The target was small ribosomal subunit protein bS20 from Erysipelothrix sp.

Target sequence: MAVIASRKKQVRKNVKKTHHNKHLKSSIRTNVNNFNNAVLANDTELAHQAYKEATKLLDKSVSKNVHNKNFVNRKKSALRKAYNELT

Starting antibody Fv, with heavy (HC) and light (LC) chains each numbered sequentially: VH: EVQLVESGGGLVKPGGSLRLSCAASGFTFSRYLMHWVRQAPGKGLEWVSSITRSGRLKYYADSVKGRFTISRDNSGNSLFLQMNSLRVEDTAVYYCARPPREGPSGSERNDYGNWGQGTLVTVSS VL: QSVLTQTPSASGTPGQRVTISCSGSRSNIGKYYTYWFQQFPGAAPQLLIYRNDNRPSGVPARFSGSKSDTSASLAISGLRSEDEAHYYCAAFDSILRWLVFGGGTKVTVL

A model of the two together, with the target as the first chain:
Amino acid sequence: MAVIASRKKQVRKNVKKTHHNKHLKSSIRTNVNNFNNAVLANDTELAHQAYKEATKLLDKSVSKNVHNKNFVNRKKSALRKAYNELT
Amino acid sequence: EVQLVESGGGLVKPGGSLRLSCAASGFTFSRYLMHWVRQAPGKGLEWVSSITRSGRLKYYADSVKGRFTISRDNSGNSLFLQMNSLRVEDTAVYYCARPPREGPSGSERNDYGNWGQGTLVTVSS
Amino acid sequence: QSVLTQTPSASGTPGQRVTISCSGSRSNIGKYYTYWFQQFPGAAPQLLIYRNDNRPSGVPARFSGSKSDTSASLAISGLRSEDEAHYYCAAFDSILRWLVFGGGTKVTVL
């Protein structure tokens, strides 16, 4: 029982971690898409909100080992360049 | 005073090319996303293309994608539309347009959005 | 077909109130700012209302915009003969990923 329960606990942790990682990646994609749409719509308020949230989630993805630092830095740089396109 | 002046329209055969220009003055052109909008004779307004202030991002209506190229020269205060493989349905008055500014104070006094007078493109045999 | 639906015409006598509707969806008017343009015959469009309900400097107060859910309205109070023109609504659409216009409303002053 103890050995079987320990293996079941590890399986539950792995499934939960996988679900969190997919949700985090999906949330990043959603906020990047919202940002790109706000830029096209020339909507500074929506763009600012989506920029802040996408940046926050990207930083979180490094601390959760979902994305490496280099990927996140490149993505944040691209977002900042696009945000600077707004007046 | 803010001015947008389009030029380069004319009569062209199907399959031909034209390059439209829009000369901007009276504002800091490089701070603005710009649009091309067209209006077929007797019809409503149709968005054609947009370009961000640096020119890094460019967007096109599906009807013109692959045939038209938007560009800008910020040092020369000019917006351009290269139109290739022209079709009869491209016949329209083409306007360049500056959107209203979305700054923290809302629209600035000269930033409420402006349109040029338009340039006529006629595609006909 | 225009993505935003406008009644093709409206009319009134001087002094009356005329309202023009612009019907959209959650992907455009329901999420993004609505703009209104006035176009006199033979002239370029001019911005009349921006960000749903704001008037640029120089636009008379008798023009007002409003928005509810996925629809926008332009009202002209105290109609004048000089208001005879075409009126277009516009908004960004996130599904089409570009600016969309209504088909236009011709306002006639009787």

Every structure and binding effect here was predicted by computation, and none was measured.

We began with HC p.Pro99Trp + p.Glu102Tyr + p.Asp111Glu and LC p.Phe92Ala, and predicted binding was weaker. LC Phe92 had rested against target Asn37, Leu40 and Ala41, and HC Glu102 against target Asn42. Losing the phenylalanine ring may have hurt, but the variant could not be placed reliably, so the cause stayed open. We kept the starting design.

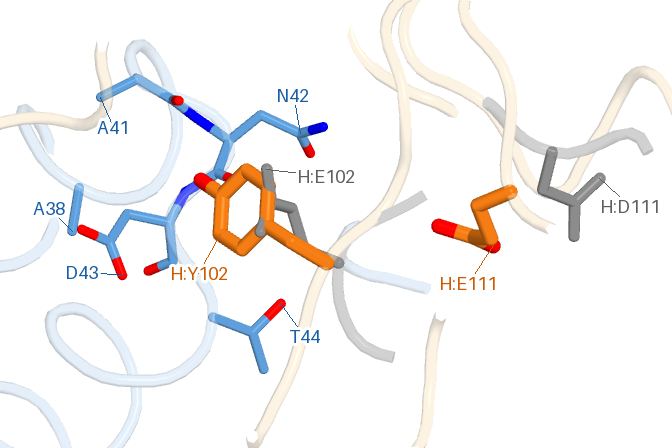
HC p.Glu102Tyr + p.Asp111Glu laid onto the earlier pose near target Ala41 to Thr44, with old side chains gray, new ones orange and target residues blue. Throughout, dashed lines are the polar contacts of just the one model drawn; the text goes by what most predictions agree on, which may be fewer bonds.

LC p.Arg97Ile was predicted to weaken binding and was dropped. The arginine had hydrogen-bonded to target Asn33 and Asn37, which an isoleucine side chain cannot do. That may explain the loss, though the new pose was uncertain.

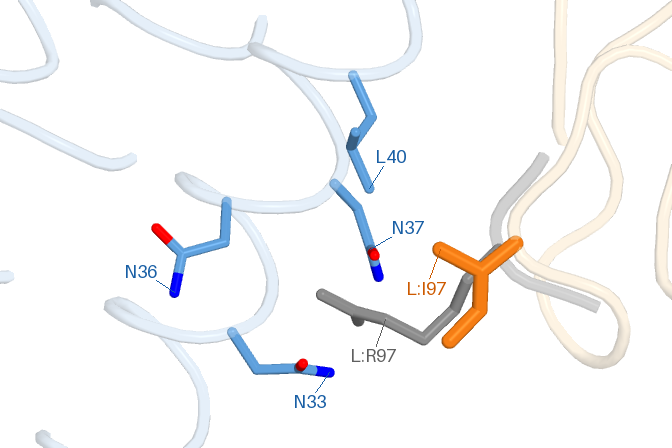
LC p.Arg97Ile laid onto the earlier pose beside target Asn33, Asn36, Asn37 and Leu40.

HC p.Leu33Ile with LC p.Arg97Pro also gave a predicted loss. HC Leu33 had made no lasting contact, while proline removed the same arginine hydrogen bonds. Again no trustworthy pose emerged, and neither substitution was kept.

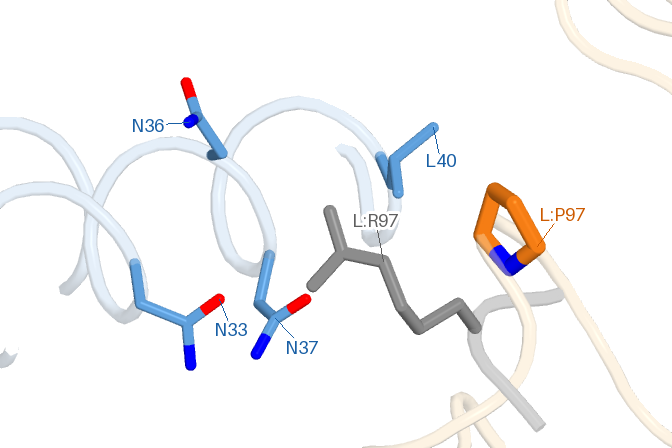
LC p.Arg97Pro laid onto the earlier pose near target Asn33, Asn36, Asn37 and Leu40.

With HC p.Tyr32Arg + p.Arg101Lys and LC p.Tyr33Asn, predicted binding was about the same. Both HC positions lost touch with target Thr87, and the LC asparagine only grazed target Asp43, where tyrosine had packed. These edge contacts seemed dispensable, but the starting design stayed.

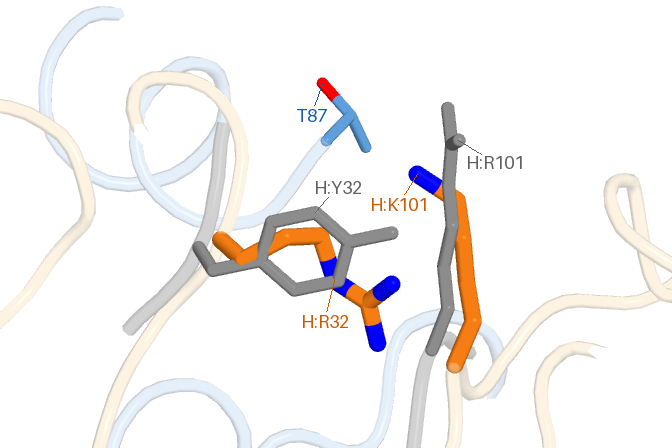
HC p.Tyr32Arg + p.Arg101Lys beside target Thr87.

Next came HC p.Tyr59Ser, which was expected to enhance affinity and became the best design so far. Serine scarcely reached target Leu40, against which the tyrosine had lain. Elsewhere, HC Arg56 met target Lys81 and HC Arg101 left target Thr87. These contacts did not clearly explain the gain.

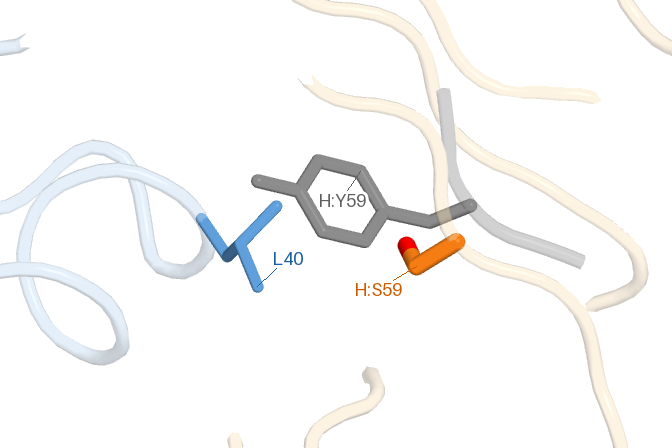
HC p.Tyr59Ser beside target Leu40.

HC p.Gly103Ser left predicted binding essentially unchanged. Neither residue engaged the target steadily, and glycine stayed.

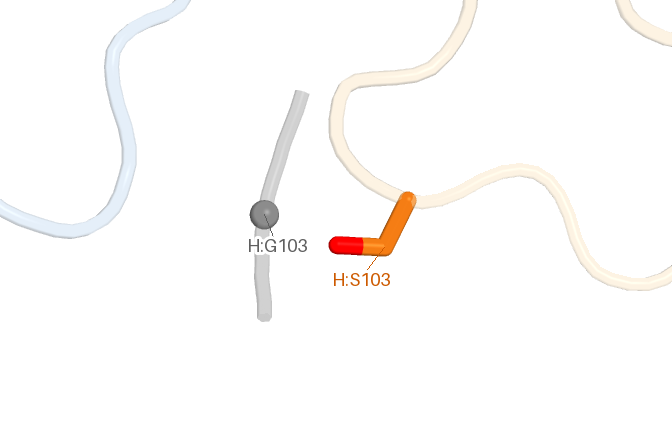
HC p.Gly103Ser, with the old binder laid onto the new pose and no target residue close enough to draw.

HC p.Leu33Asn was expected to reduce affinity. The leucine, which by now leaned on target Leu40, gave way to an amide that hydrogen-bonded to the backbone of target Val39 and Leu40. Meanwhile, LC Tyr32, Tyr33 and Phe92 lost contact with target Ala41, Asp43 and Leu40, respectively. The new bonds apparently did not repay the lost packing, so we kept leucine.

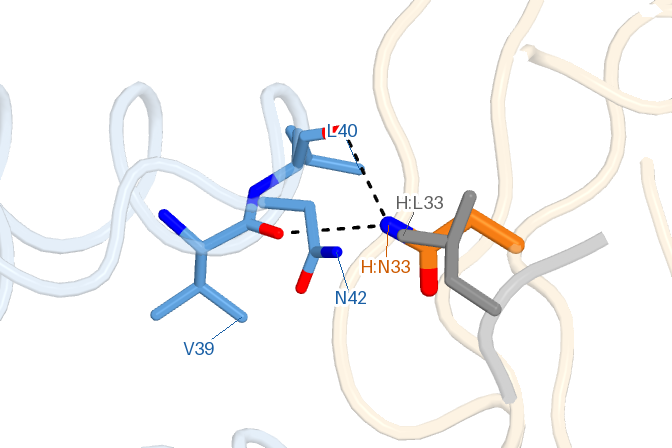
HC p.Leu33Asn near target Val39, Leu40 and Asn42.

For HC p.Leu57Trp + p.Glu102Val with LC p.Ser94Tyr + p.Arg97Val, there was no clear predicted change. Tryptophan spread beyond target Val39 to Asn36, Leu40 and Ala82, and tyrosine settled against target Asn37. However, HC position 102 let go of target Asn42, and LC position 97 lost its hydrogen bonds. Gains and losses may have cancelled, and nothing was carried forward.

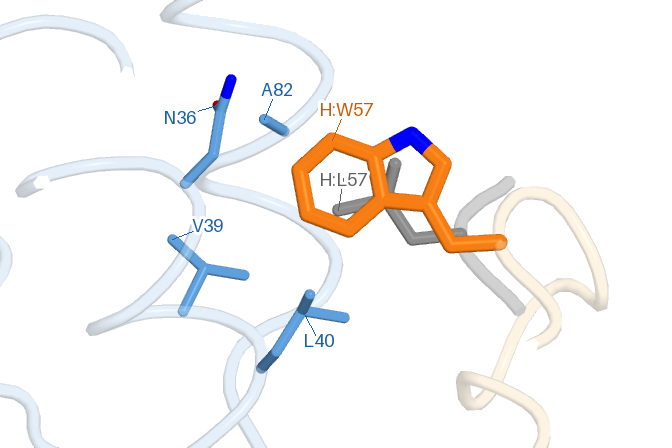
HC p.Leu57Trp with target Asn36, Val39, Leu40 and Ala82.

HC p.Arg53Lys + p.Ser54Arg + p.Gly103Val was predicted to strengthen binding, and all three were kept. Lys53 held on to target Glu85 but gave up the old bonds to target Asn84 and Thr87. Arg54 traded serine's side-chain bond with Glu85 for packing against Asn84 and Glu85 and a bond to the Asn84 backbone. The backbone of HC Gly55 now bonded to Glu85 too, while HC Val103 made no stable contact. A closer wrap around the glutamate plausibly helped, though no substitution was isolated.

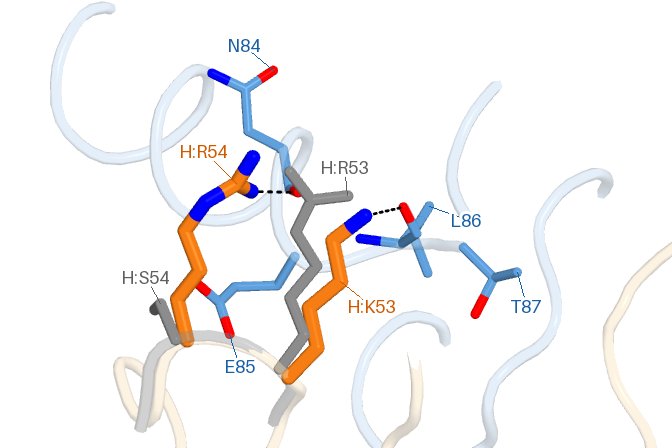
HC p.Arg53Lys + p.Ser54Arg beside target Asn84 to Thr87.

We then tried HC p.Arg56Leu, a predicted gain that was carried forward. Both side chains lay against target Lys81, Ala82 and Glu85, but arginine had brought its positive charge close to that of Lys81. Leucine probably relieved the repulsion while preserving the fit.

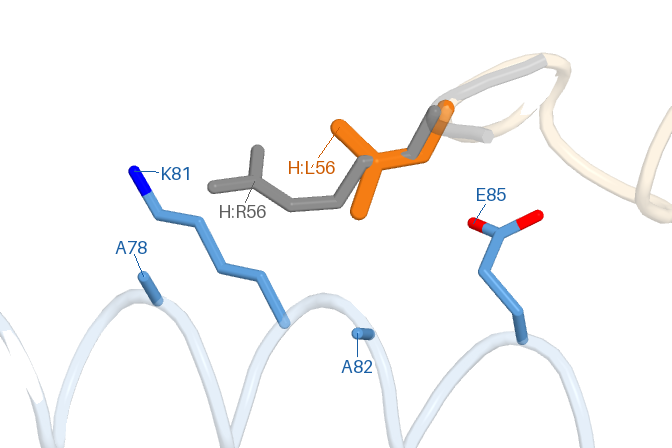
HC p.Arg56Leu near target Ala78, Lys81, Ala82 and Glu85.

Predicted binding was stronger with HC p.Glu102His and LC p.Tyr32Phe + p.Arg97Ser + p.Trp98Ala, which became the best design so far. Histidine removed a negative charge near target Asp43 and hydrogen-bonded to the backbone of target Asn42. Phenylalanine preserved the contacts with target Ala41 and Leu46, serine kept a hydrogen bond to target Asn37, and LC position 98 had no steady partner either way. Charge relief was again a plausible explanation, but the credit belonged to the set.

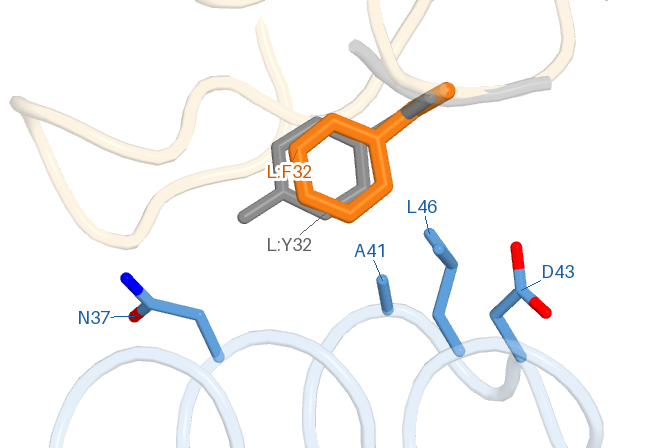
LC p.Tyr32Phe near target Asn37, Ala41, Asp43 and Leu46.

HC p.Ser59Tyr with LC p.Leu99Ile was expected to enhance affinity, and both were adopted. Serine had touched target Leu40; the restored tyrosine also lay against target Asn36 and hydrogen-bonded to its backbone. The pose shifted, and LC Ile99 and HC framework residue Trp47 newly met Leu40. Since removing this tyrosine had earlier been favored, its value seemed to depend on its neighbors and the pose.

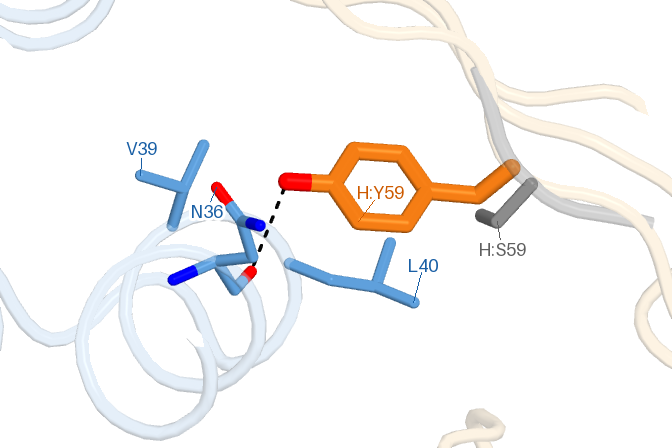
HC p.Ser59Tyr beside target Asn36, Val39 and Leu40.

HC p.Arg54Gln + p.Leu56Val + p.Tyr59Trp with LC p.Tyr35Ile made little predicted difference and was not kept. Glutamine lost the salt bridge that HC Arg54 had by then formed with target Glu85, and valine fell short of target Lys81. Tryptophan gave up the bond to target Asn36 but reached Val39, while isoleucine lost faint contacts with target Ala41 and Asn42. Added packing may have offset the lost polar bonds.

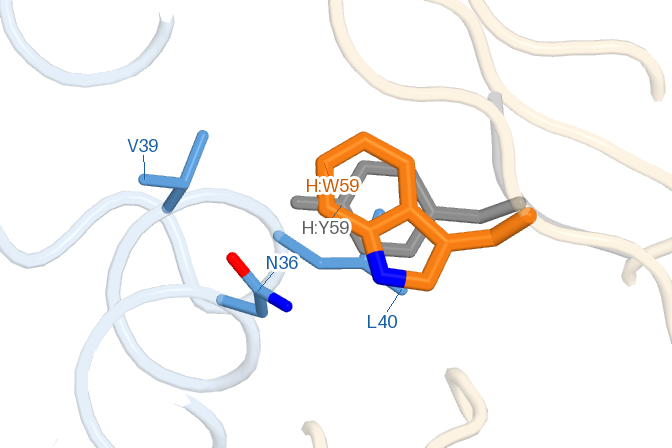
HC p.Tyr59Trp beside target Asn36, Val39 and Leu40.

After LC p.Phe92Val, predicted affinity stayed roughly level. Valine still met target Leu40 and Ala41 but no longer Asn37, which LC Phe32 and Ser94 picked up. A smaller nonpolar side chain thus seemed sufficient, though phenylalanine remained.

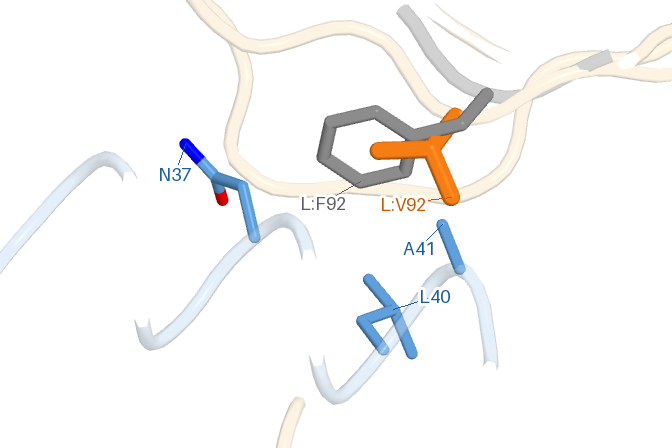
LC p.Phe92Val near target Asn37, Leu40 and Ala41.

HC p.Leu33Tyr + p.Leu56Ala + p.Pro100Thr with LC p.Phe32Leu brought a large predicted loss and was discarded. Tyrosine gained contacts with target Val39 and Leu40, but alanine left target Ala82, and threonine lost proline's backbone bond to target Asn42. The LC leucine lost target Leu46 and only brushed Ala41. The salt bridge to target Glu85 also vanished. Several anchors probably loosened together, so no single substitution could be blamed.

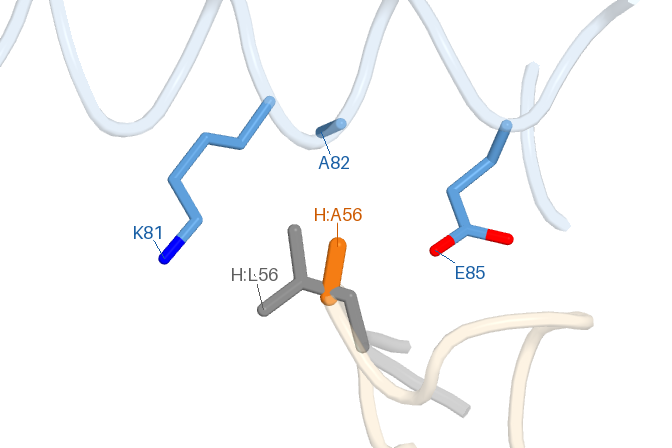
HC p.Leu56Ala beside target Lys81, Ala82 and Glu85.

The overall best design was the one reached with HC p.Ser59Tyr and LC p.Leu99Ile. Its modelled interface was confident, and its predicted binding was far stronger than at the start.

Final sequence: VH: EVQLVESGGGLVKPGGSLRLSCAASGFTFSRYLMHWVRQAPGKGLEWVSSITKRGLLKYYADSVKGRFTISRDNSGNSLFLQMNSLRVEDTAVYYCARPPRHVPSGSERNDYGNWGQGTLVTVSS VL: QSVLTQTPSASGTPGQRVTISCSGSRSNIGKFYTYWFQQFPGAAPQLLIYRNDNRPSGVPARFSGSKSDTSASLAISGLRSEDEAHYYCAAFDSILSAIVFGGGTKVTVL

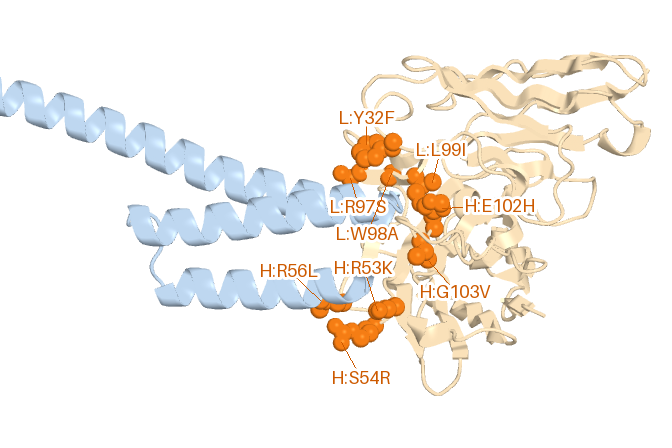
The final complex, with the target pale blue, the binder pale orange and side chains that differ from the start as orange spheres.

So what did this target want? The predictions favored a grip on two patches. At target Glu85, they favored hydrogen bonds from HC Thr52 and the backbone of HC Lys53, Arg54 and Gly55, with an uncharged HC Leu56 alongside target Lys81 and Ala82. Around target Val39, Leu40 and Ala41, they favored nonpolar and aromatic side chains: HC Trp47, Leu57 and, in the final pose, Tyr59, with LC Phe32, Ile99 and either phenylalanine or valine at 92. The backbone of HC Pro100 held target Asn42 at the edge.

The predictions argued against positive charge beside target Lys81 and, less directly, negative charge beside target Asp43. They also disfavored replacing HC Leu33 with asparagine, or giving up the hydrogen bonds at LC position 97 without compensating contacts.